# Shaping an antibody against a cyclic nucleotide-binding domain

The target is a cyclic nucleotide-binding domain-containing protein from Chryseobacterium.

Target sequence: MISETYLRSYGAIEKNYKKASLIFSVGSLQENYYQIIEGIVKLSFSGLDERDKTFKLLRKGECISLYSIFVEMPLLHNALTITDCSIMIMSKKCFFKMIM

Starting antibody Fv, numbered sequentially along each chain: VH: QVQLVQSGAEVKKPGASVKVSCKASGYNITYYPINWMRQAPGQGLEWMGWIVKYVDSTTYADKFQGRVTFTLDTSISTAYMELSRLRSDDTAVYYCARGLDFFPGIFGYWGQGTLVTVSS VL: DVVMTQSPLSLPVTLGQPASISCRSSQSFELKHIPSPLHWYLQKPGQSPQLLIYLVSSRFSGVPDRFSGSGSGTDFTLKISRVEAEDVGVYYCMQVMKLPYTFGQGTKLEIK

Backbone model:
Amino acid sequence: MISETYLRSYGAIEKNYKKASLIFSVGSLQENYYQIIEGIVKLSFSGLDERDKTFKLLRKGECISLYSIFVEMPLLHNALTITDCSIMIMSKKCFFKMIM
Amino acid sequence: QVQLVQSGAEVKKPGASVKVSCKASGYNITYYPINWMRQAPGQGLEWMGWIVKYVDSTTYADKFQGRVTFTLDTSISTAYMELSRLRSDDTAVYYCARGLDFFPGIFGYWGQGTLVTVSS
Amino acid sequence: DVVMTQSPLSLPVTLGQPASISCRSSQSFELKHIPSPLHWYLQKPGQSPQLLIYLVSSRFSGVPDRFSGSGSGTDFTLKISRVEAEDVGVYYCMQVMKLPYTFGQGTKLEIK
């Protein structure tokens, strides 16, 4: 994954989340790049026919739904913290400036 | 175990409509986009768009906007593609496809294809 | 729309020999630190397409390691180290970075 120092140099900020916090919800458009510094995040399909189905667990250094940022498809899952988390956040605009 | 099974071949006249079905098994179609592609005889693949129920999102490639409609009947796990005002150049094999769990735009699962022939 | 151009369009190969297929995009997918969203499919005779390689170089489950992908920017390559009879078919590259999603025109691999 991208180094934290490099992300900060392009304007990323660190945000702390308490356990059981919602990072983003299903149906929203992705406006930020997210990379986990510390903690565990789950992706889930909750809120329809299948309650709280965990799709995937994400850990330190992993990006949350990275490739969704390129398409105009609404996010297909919730991202929730399982532990207290520290997450690096960068706007979509800054992220594209950094990677292009 | 993910399977996508499509309806049989169809022969249509110009100006008619066709509705192709795609029955999914091994997963819940509510949560994953179904993408539609077509392939004219001897030609390459062309993406037509997607539909996903969970977020009520439907997107059509501009070329097909106004002539194609995607629908879902989740009670029978079936997606539909309807193409209206058919022309001879709509003769193609039509495919439905589903993405991988973690990357919906990577099509790991395809239906067997449905030949639609449009002739006078 | 992003145009994906494959070469060659026809690729006759002797069994056991290597094969190489090029895919070029009309717009740069040069991405720093992350792989480009470029994928490869094989359509065997009479079958629907099947996924081979995703994100430039990752092999899909069950794909033999004689298949490899590489590239960046506008230029991407699929290689087969030793062609087998089961590899016959049409190979397509596909970009999923910009709508509409687009495929290359295909490369037909044949045993000569």
């Amino acid at each position: 994954m991208i180094s934290e120092t490099y992300l900060r140099s392009y304007g990323a900020i660190e945000k702390n989340y308490k356990k059981a916090s919602l990072i983003f919800s299903v149906g929203s458009l992705q406006e930020n790049y997210y990379q986990i510094i510390e903690g565990i995040v789950k992706l889930s399909f909750s809120g329809l026919d299948e309650r709280d189905k965990t799709f995937k667990l994400l850990r330190k250094g992993e990006c949350i739904s990275l490739y969704s940022i390129f398409v105009e498809m609404p996010l297909l899952h919730n991202a929730l913290t399982i532990t207290d988390c520290s997450i690096m956040i960068m706007s979509k605009k800054c992220f594209f400036k950094m990677i292009m | 175990q993910v399977q996508l099974v499509q309806s049989g071949a169809e022969v249509k006249k110009p100006g008619a409509s066709v509705k192709v079905s795609c029955k999914a098994s091994g997963y819940n179609i509510t949560y994953y986009p179904i993408n539609w592609m077509r392939q004219a005889p001897g030609q390459g693949l062309e993406w037509m768009g997607w539909i996903v129920k969970y977020v009520d999102s439907t997107t059509y490639a501009d070329k097909f906007q106004g002539r194609v409609t995607f629908t879902l009947d989740t009670s029978i796990s079936t997606a539909y593609m309807e193409l209206s005002r058919l022309r001879s150049d709509d003769t193609a094999v039509y495919y439905c496809a589903r993405g991988l769990d973690f990357f919906p735009g990577i099509f790991g699962y395809w239906g067997q294809g449905t030949l639609v022939t449009v002739s006078s | 729309d992003v145009v994906m151009t494959q070469s060659p369009l026809s690729l006759p190969v002797t069994l056991g020999q290597p094969a190489s297929i090029s895919c070029r995009s009309s717009q740069s997918f040069e991405l720093k630190h992350i792989p480009s969203p470029l994928h490869w499919y094989l359509q065997k005779p009479g079958q629907s397409p099947q996924l081979l390689i995703y994100l430039v170089s990752s092999r899909f489950s069950g794909v033999p390691d004689r298949f490899s992908g590489s590239g960046s920017g506008t230029d991407f390559t699929l290689k087969i180290s030793r062609v087998e009879a089961e590899d016959v078919g049409v190979y397509y590259c596909m970009q999923v970075m910009k709508l509409p999603y687009t495929f290359g025109q295909g490369t037909k691999l044949e045993i000569k």

Every structure and every change in binding described here is a computer prediction, with nothing measured in the lab.

## Step 1: heavy F102R and light I34W

Is the heavy F102R/light I34W variant predicted to retain less affinity than the starting design?

Result: Yes, it is predicted to retain less, so the start remains the incumbent, the best design so far.

Heavy F102 rests against target F55, and light I34 sits among target L66, F70 and I99. The variant cannot be placed reliably. A charge at one greasy patch or a bulky tryptophan at the other could be responsible.

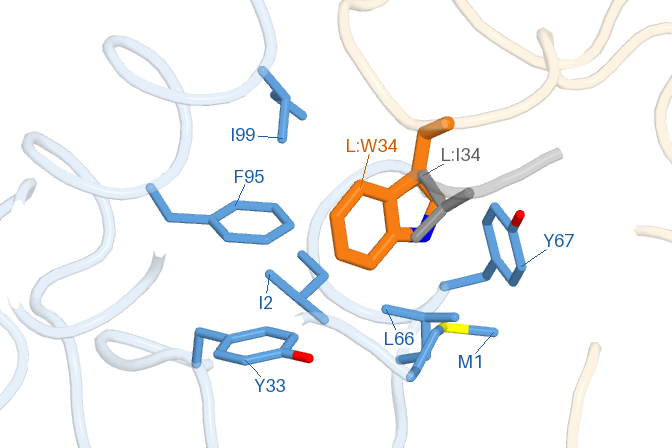
Light I34W, with the old side chain gray, the new one orange, and target residues including L66, Y67 and I99 blue. Each close-up shows one of several predicted models, with close polar atoms joined by dashes; the text goes by what most predictions agree on, which may be fewer bonds.

## Step 2: heavy V55M and light Y101I

What would you expect heavy V55M/light Y101I to do to binding strength, if anything?

Result: Probably weaken it, the prediction says. The incumbent stays.

Heavy V55 fits against target G27, P74 and L76, while light Y101 meets target V71. The new contacts are uncertain. Both swaps offer hydrophobic side chains, so shape may be the problem.

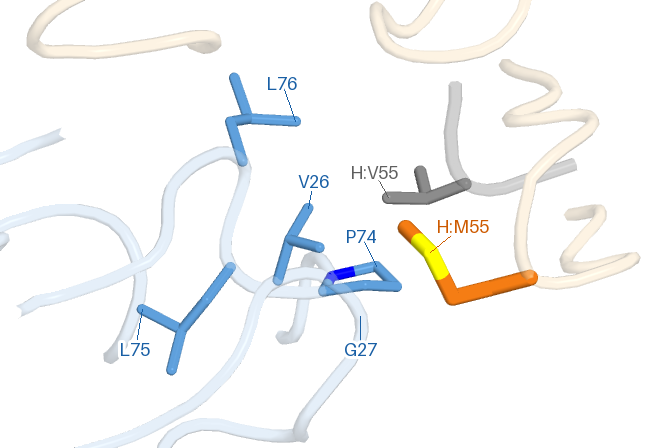
Heavy V55M beside target V26, G27, P74 and L76.

## Step 3: light Y101F

Which direction does predicted binding move with light Y101F?

Result: Nowhere; the prediction stays flat, and the swap is dropped.

Either ring lies against target V71, which suggests that the tyrosine hydroxyl adds little.

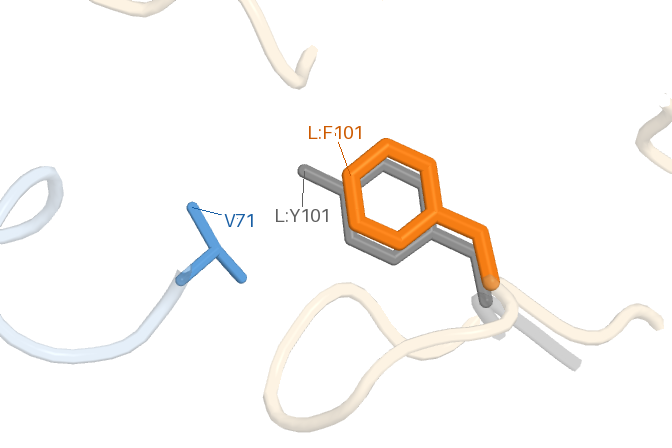
Light Y101F next to target V71.

## Step 4: heavy Y31N/P104I

How would you characterise the modelled effect of heavy Y31N/P104I?

Result: Unfavourable: modelled binding suffers, and neither swap is kept.

Heavy Y31 leans on target F45, and heavy P104 on target L76. The variant has no trustworthy pose. Losing an aromatic contact or proline's backbone constraint might explain the decline.

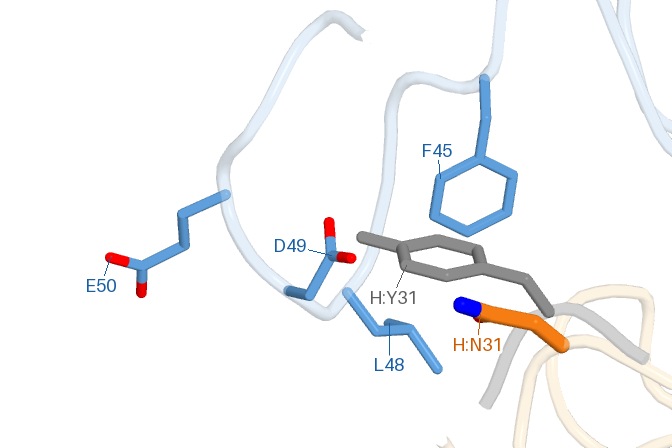
Heavy Y31N with target F45, L48, D49 and E50.

## Step 5: heavy F102M and light L55F/Y101R

Would heavy F102M with light L55F/Y101R help or hurt the predicted interaction?

Result: Neither, really, in the model. The incumbent stands.

Heavy M102 keeps target F55 and also reaches L43 and K56. However, light F55 loses the leucine's steady contact with target Y67, and light R101 only grazes target V71 and M73. Gains and losses may cancel.

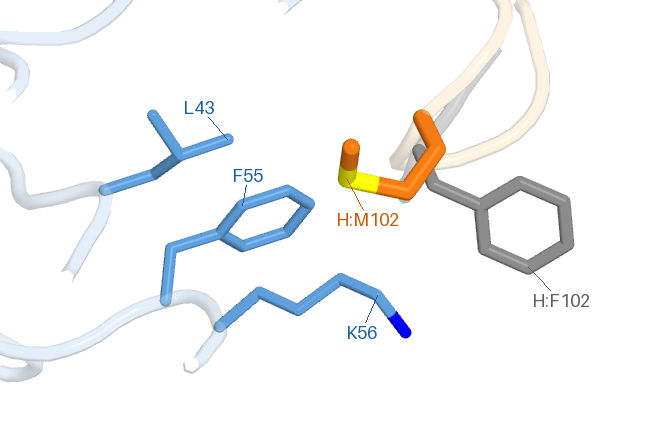
Heavy F102M among target L43, F55 and K56.

## Step 6: heavy P33M

Does heavy P33M retain less predicted affinity than the incumbent?

Result: No, it is predicted to retain about the same, and proline stays.

Proline touches target M73 and L76, whereas methionine holds only M73. The longer side chain brings no apparent advantage.

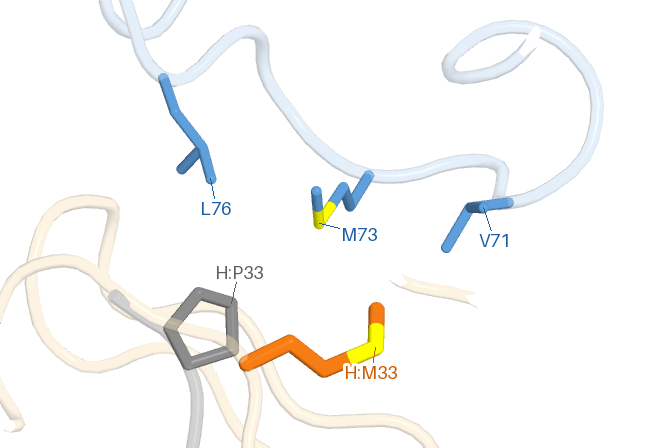
Heavy P33M near target V71, M73 and L76.

## Step 7: heavy F102V and light V96W

What, if anything, should heavy F102V/light V96W do to binding strength?

Result: Probably nothing, going by the model. Both swaps are left behind.

Light W96 settles against target Y67 and V71, where valine only brushed V71. Meanwhile, shrinking heavy F102 loosens its contact with target F55, and light L31 loses target M100. This looks like an even trade.

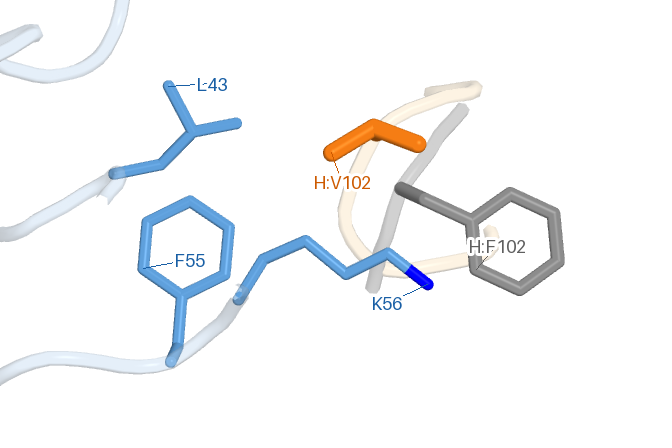
Heavy F102V facing target L43, F55 and K56.

## Step 8: light E30F/I34F

Which way does computed binding move with light E30F/I34F?

Result: Computed binding stays about level, so the incumbent is unchanged.

Light position 30 skims target I99 and M100 with either side chain. Light F34 keeps target L66 and I99, gives up F70, and adds I2, Y33 and F95. Touching more residues does not necessarily improve a design.

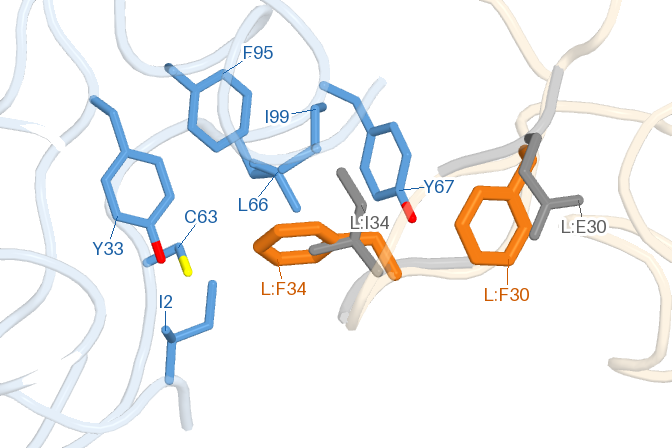
Light E30F/I34F with target residues including I2, Y33, L66, F95 and I99.

## Step 9: heavy D101V/F102M

What is the predicted effect of heavy D101V/F102M on binding?

Result: Neutral: predicted binding is essentially unaltered, and the pair is set aside.

Both positions keep target F55. Heavy V101 adds target F45 and H77, heavy M102 adds target L43, and heavy V52 picks up target M73. These extra contacts leave the flat outcome unexplained.

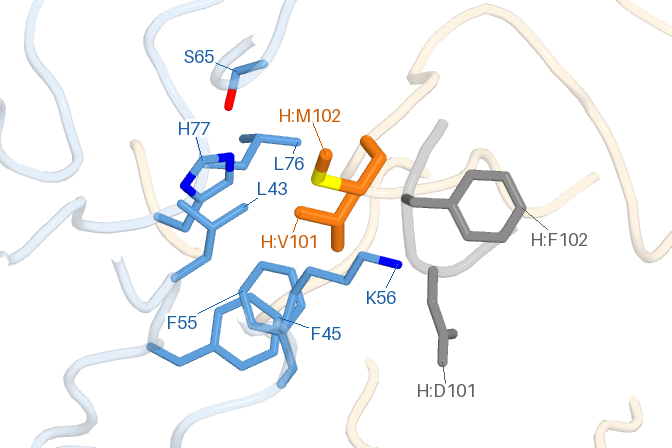
Heavy D101V/F102M beside target L43, F45, F55 and H77.

## Step 10: heavy F103Q

Would heavy F103Q help or hurt the modelled interaction?

Result: Help, according to the prediction. This variant becomes the incumbent.

Glutamine lies against target Y67, as phenylalanine did. Elsewhere, heavy P104 gains target Y67 and light L99 gains target V71. A slimmer, more flexible, polar side chain may let the surrounding loops settle closer.

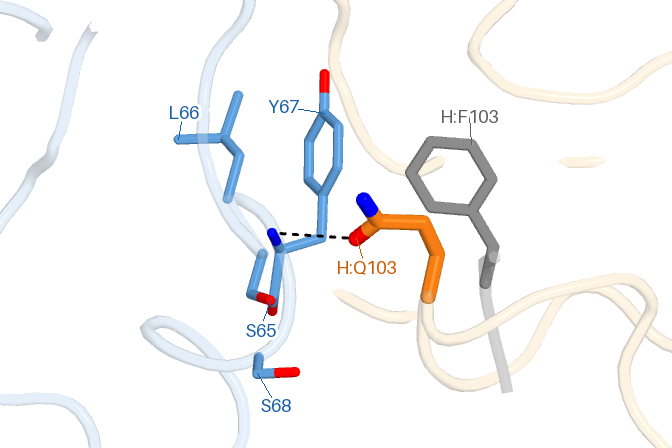
Heavy F103Q alongside target S65, L66, Y67 and S68.

## Step 11: light F29L/H33F

Is light F29L/H33F expected to retain less affinity than the incumbent?

Result: No, it is expected to hold more. Both swaps join heavy F103Q.

Light F33 keeps the histidine's contacts with target I2 and Y6 but gives up its hydrogen bond to Y6. Light position 29 makes no lasting contact either way. Heavy P33 loses target M73, and light M97 loosens from target F70. A greasier ring may suit the I2 and Y6 patch, or leucine may reshape the loop; the effects cannot be separated.

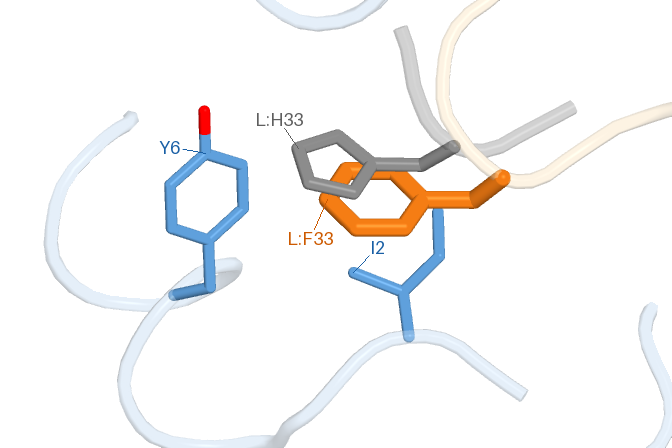
Light H33F against target I2 and Y6.

## Step 12: heavy P104L and light M97Y

What would you expect heavy P104L/light M97Y to do to binding strength?

Result: Probably weaken it, and the predicted loss is large. The incumbent stays.

Heavy P104 nestles among target Y67, M73 and L76, while light M97 lightly brushes target F70, V71 and M100. The variant's placement is unreliable. As in step 4, replacing this proline accompanies a loss, hinting that its compact, rigid ring matters, though neither step isolates it.

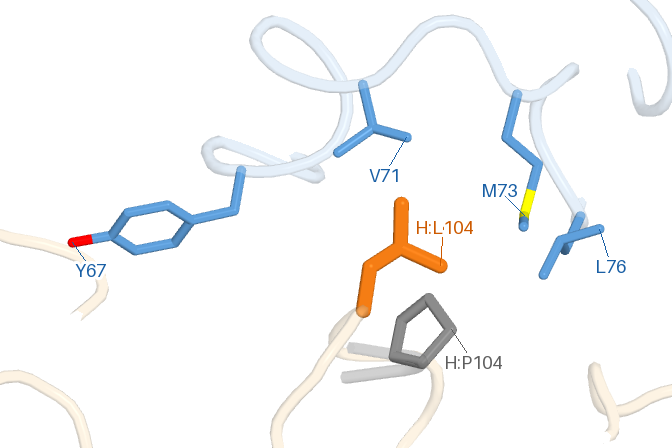
Heavy P104L amid target Y67, V71, M73 and L76.

## Step 13: light L31F

In which direction does light L31F move predicted binding?

Result: Downward in the model, so leucine stays.

Both side chains contact target F70, I99 and M100, but the wider interface shifts. Heavy Y54 loses its hydrogen bond to the target F45 backbone, heavy P104 loses target Y67, and light I34 loses target F95. Gains, including a backbone hydrogen bond from light P35 to target Y67, apparently fail to compensate. The larger ring may alter how the antibody sits.

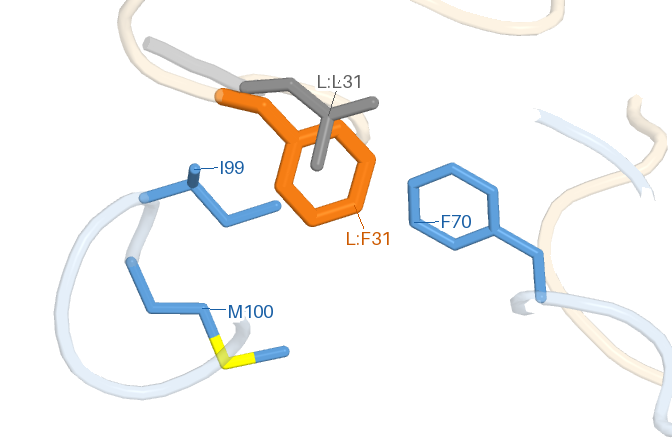
Light L31F beside target F70, I99 and M100.

## Step 14: heavy G105F and light E30R/Y101F

How would you describe the computed effect of heavy G105F with light E30R/Y101F?

Result: Favourable: computed binding improves, and all three swaps enter the incumbent.

Where glycine made no steady contact, heavy F105 covers target V71 and M73. Light F101 firms up a contact with target V71 that had become marginal, while light R30 only skims target I99 and M100. Among other shifts, heavy P33 regains target M73 and heavy P104 loses target Y67. Filling space over a hydrophobic patch is a plausible explanation, but heavy G105F is never tested alone, and light Y101F was neutral in a different background.

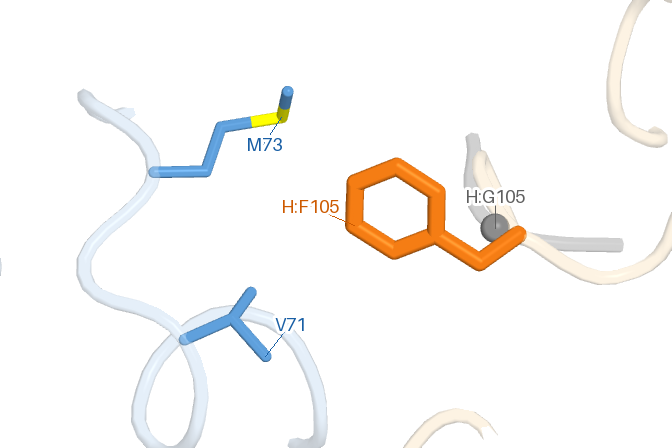
Heavy G105F next to target V71 and M73.

## Step 15: heavy V52Y/F102Y and light F33Y

Would heavy V52Y/F102Y with light F33Y help or hurt the predicted interaction?

Result: Hurt, the model says. None is kept.

Heavy Y52 adds target M73 and P74 to its L76 contact and hydrogen-bonds to the L75 backbone. Heavy Y102 bonds to the target K56 backbone but loses T54 and F55. Light Y33 keeps the same partners. Elsewhere, heavy Y54 loses its bond to target F45, and heavy V55 loses target L76. The new hydrogen bonds may not repay the disturbed fit.

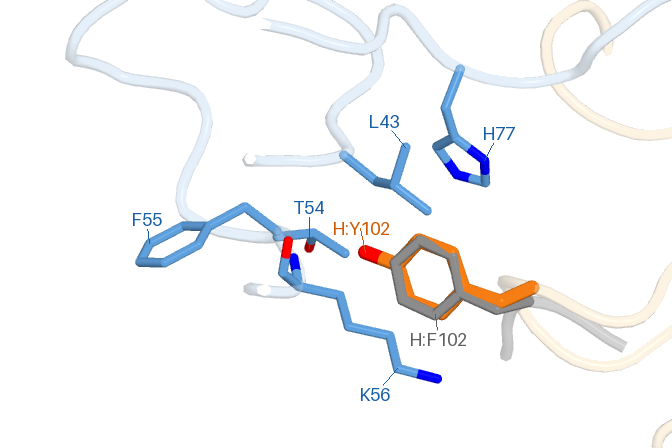
Heavy F102Y among target L43, T54, F55, K56 and H77.

## The best design

The design from step 14 is best overall, with far better predicted binding than the start. It carries heavy F103Q/G105F and light F29L/E30R/H33F/Y101F.

Final sequence: VH: QVQLVQSGAEVKKPGASVKVSCKASGYNITYYPINWMRQAPGQGLEWMGWIVKYVDSTTYADKFQGRVTFTLDTSISTAYMELSRLRSDDTAVYYCARGLDFQPFIFGYWGQGTLVTVSS VL: DVVMTQSPLSLPVTLGQPASISCRSSQSLRLKFIPSPLHWYLQKPGQSPQLLIYLVSSRFSGVPDRFSGSGSGTDFTLKISRVEAEDVGVYYCMQVMKLPFTFGQGTKLEIK

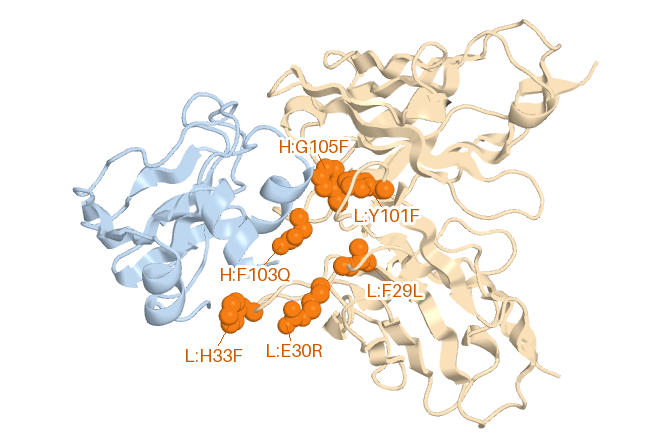
The whole final complex, with the target pale blue, the binder pale orange, and side chains that differ from the start as orange spheres.

## What this target wants

The predictions favour well-fitted hydrophobic and aromatic side chains. Target V71, M73 and L76 form a patch covered by heavy P33, W50, V52, P104 and F105, along with light L99 and F101. Heavy V55 extends that cover to target P74. Target F45 takes the rings of heavy Y31, Y32 and Y54, the last adding a hydrogen bond to its backbone. Heavy F102 occupies the area around target F55, where methionine and valine also appear in neutral combinations.

On the light chain, aliphatic L31 and I34 and aromatic F33 gather around target I99, with light F33 also meeting target I2 and Y6. The backbones of light K32 and P35 hydrogen-bond to target I99 and Y67, respectively.

More grease is not always preferred. Glutamine in place of heavy F103 is the only swap shown to improve predicted binding by itself, perhaps by helping its neighbours fit.

The predictions argue against phenylalanine at light 31. Less certainly, because the swaps come in groups, they discourage replacing heavy P104, putting arginine at heavy 102 or tryptophan at light 34, and adding hydrogen bonds at the expense of existing packing.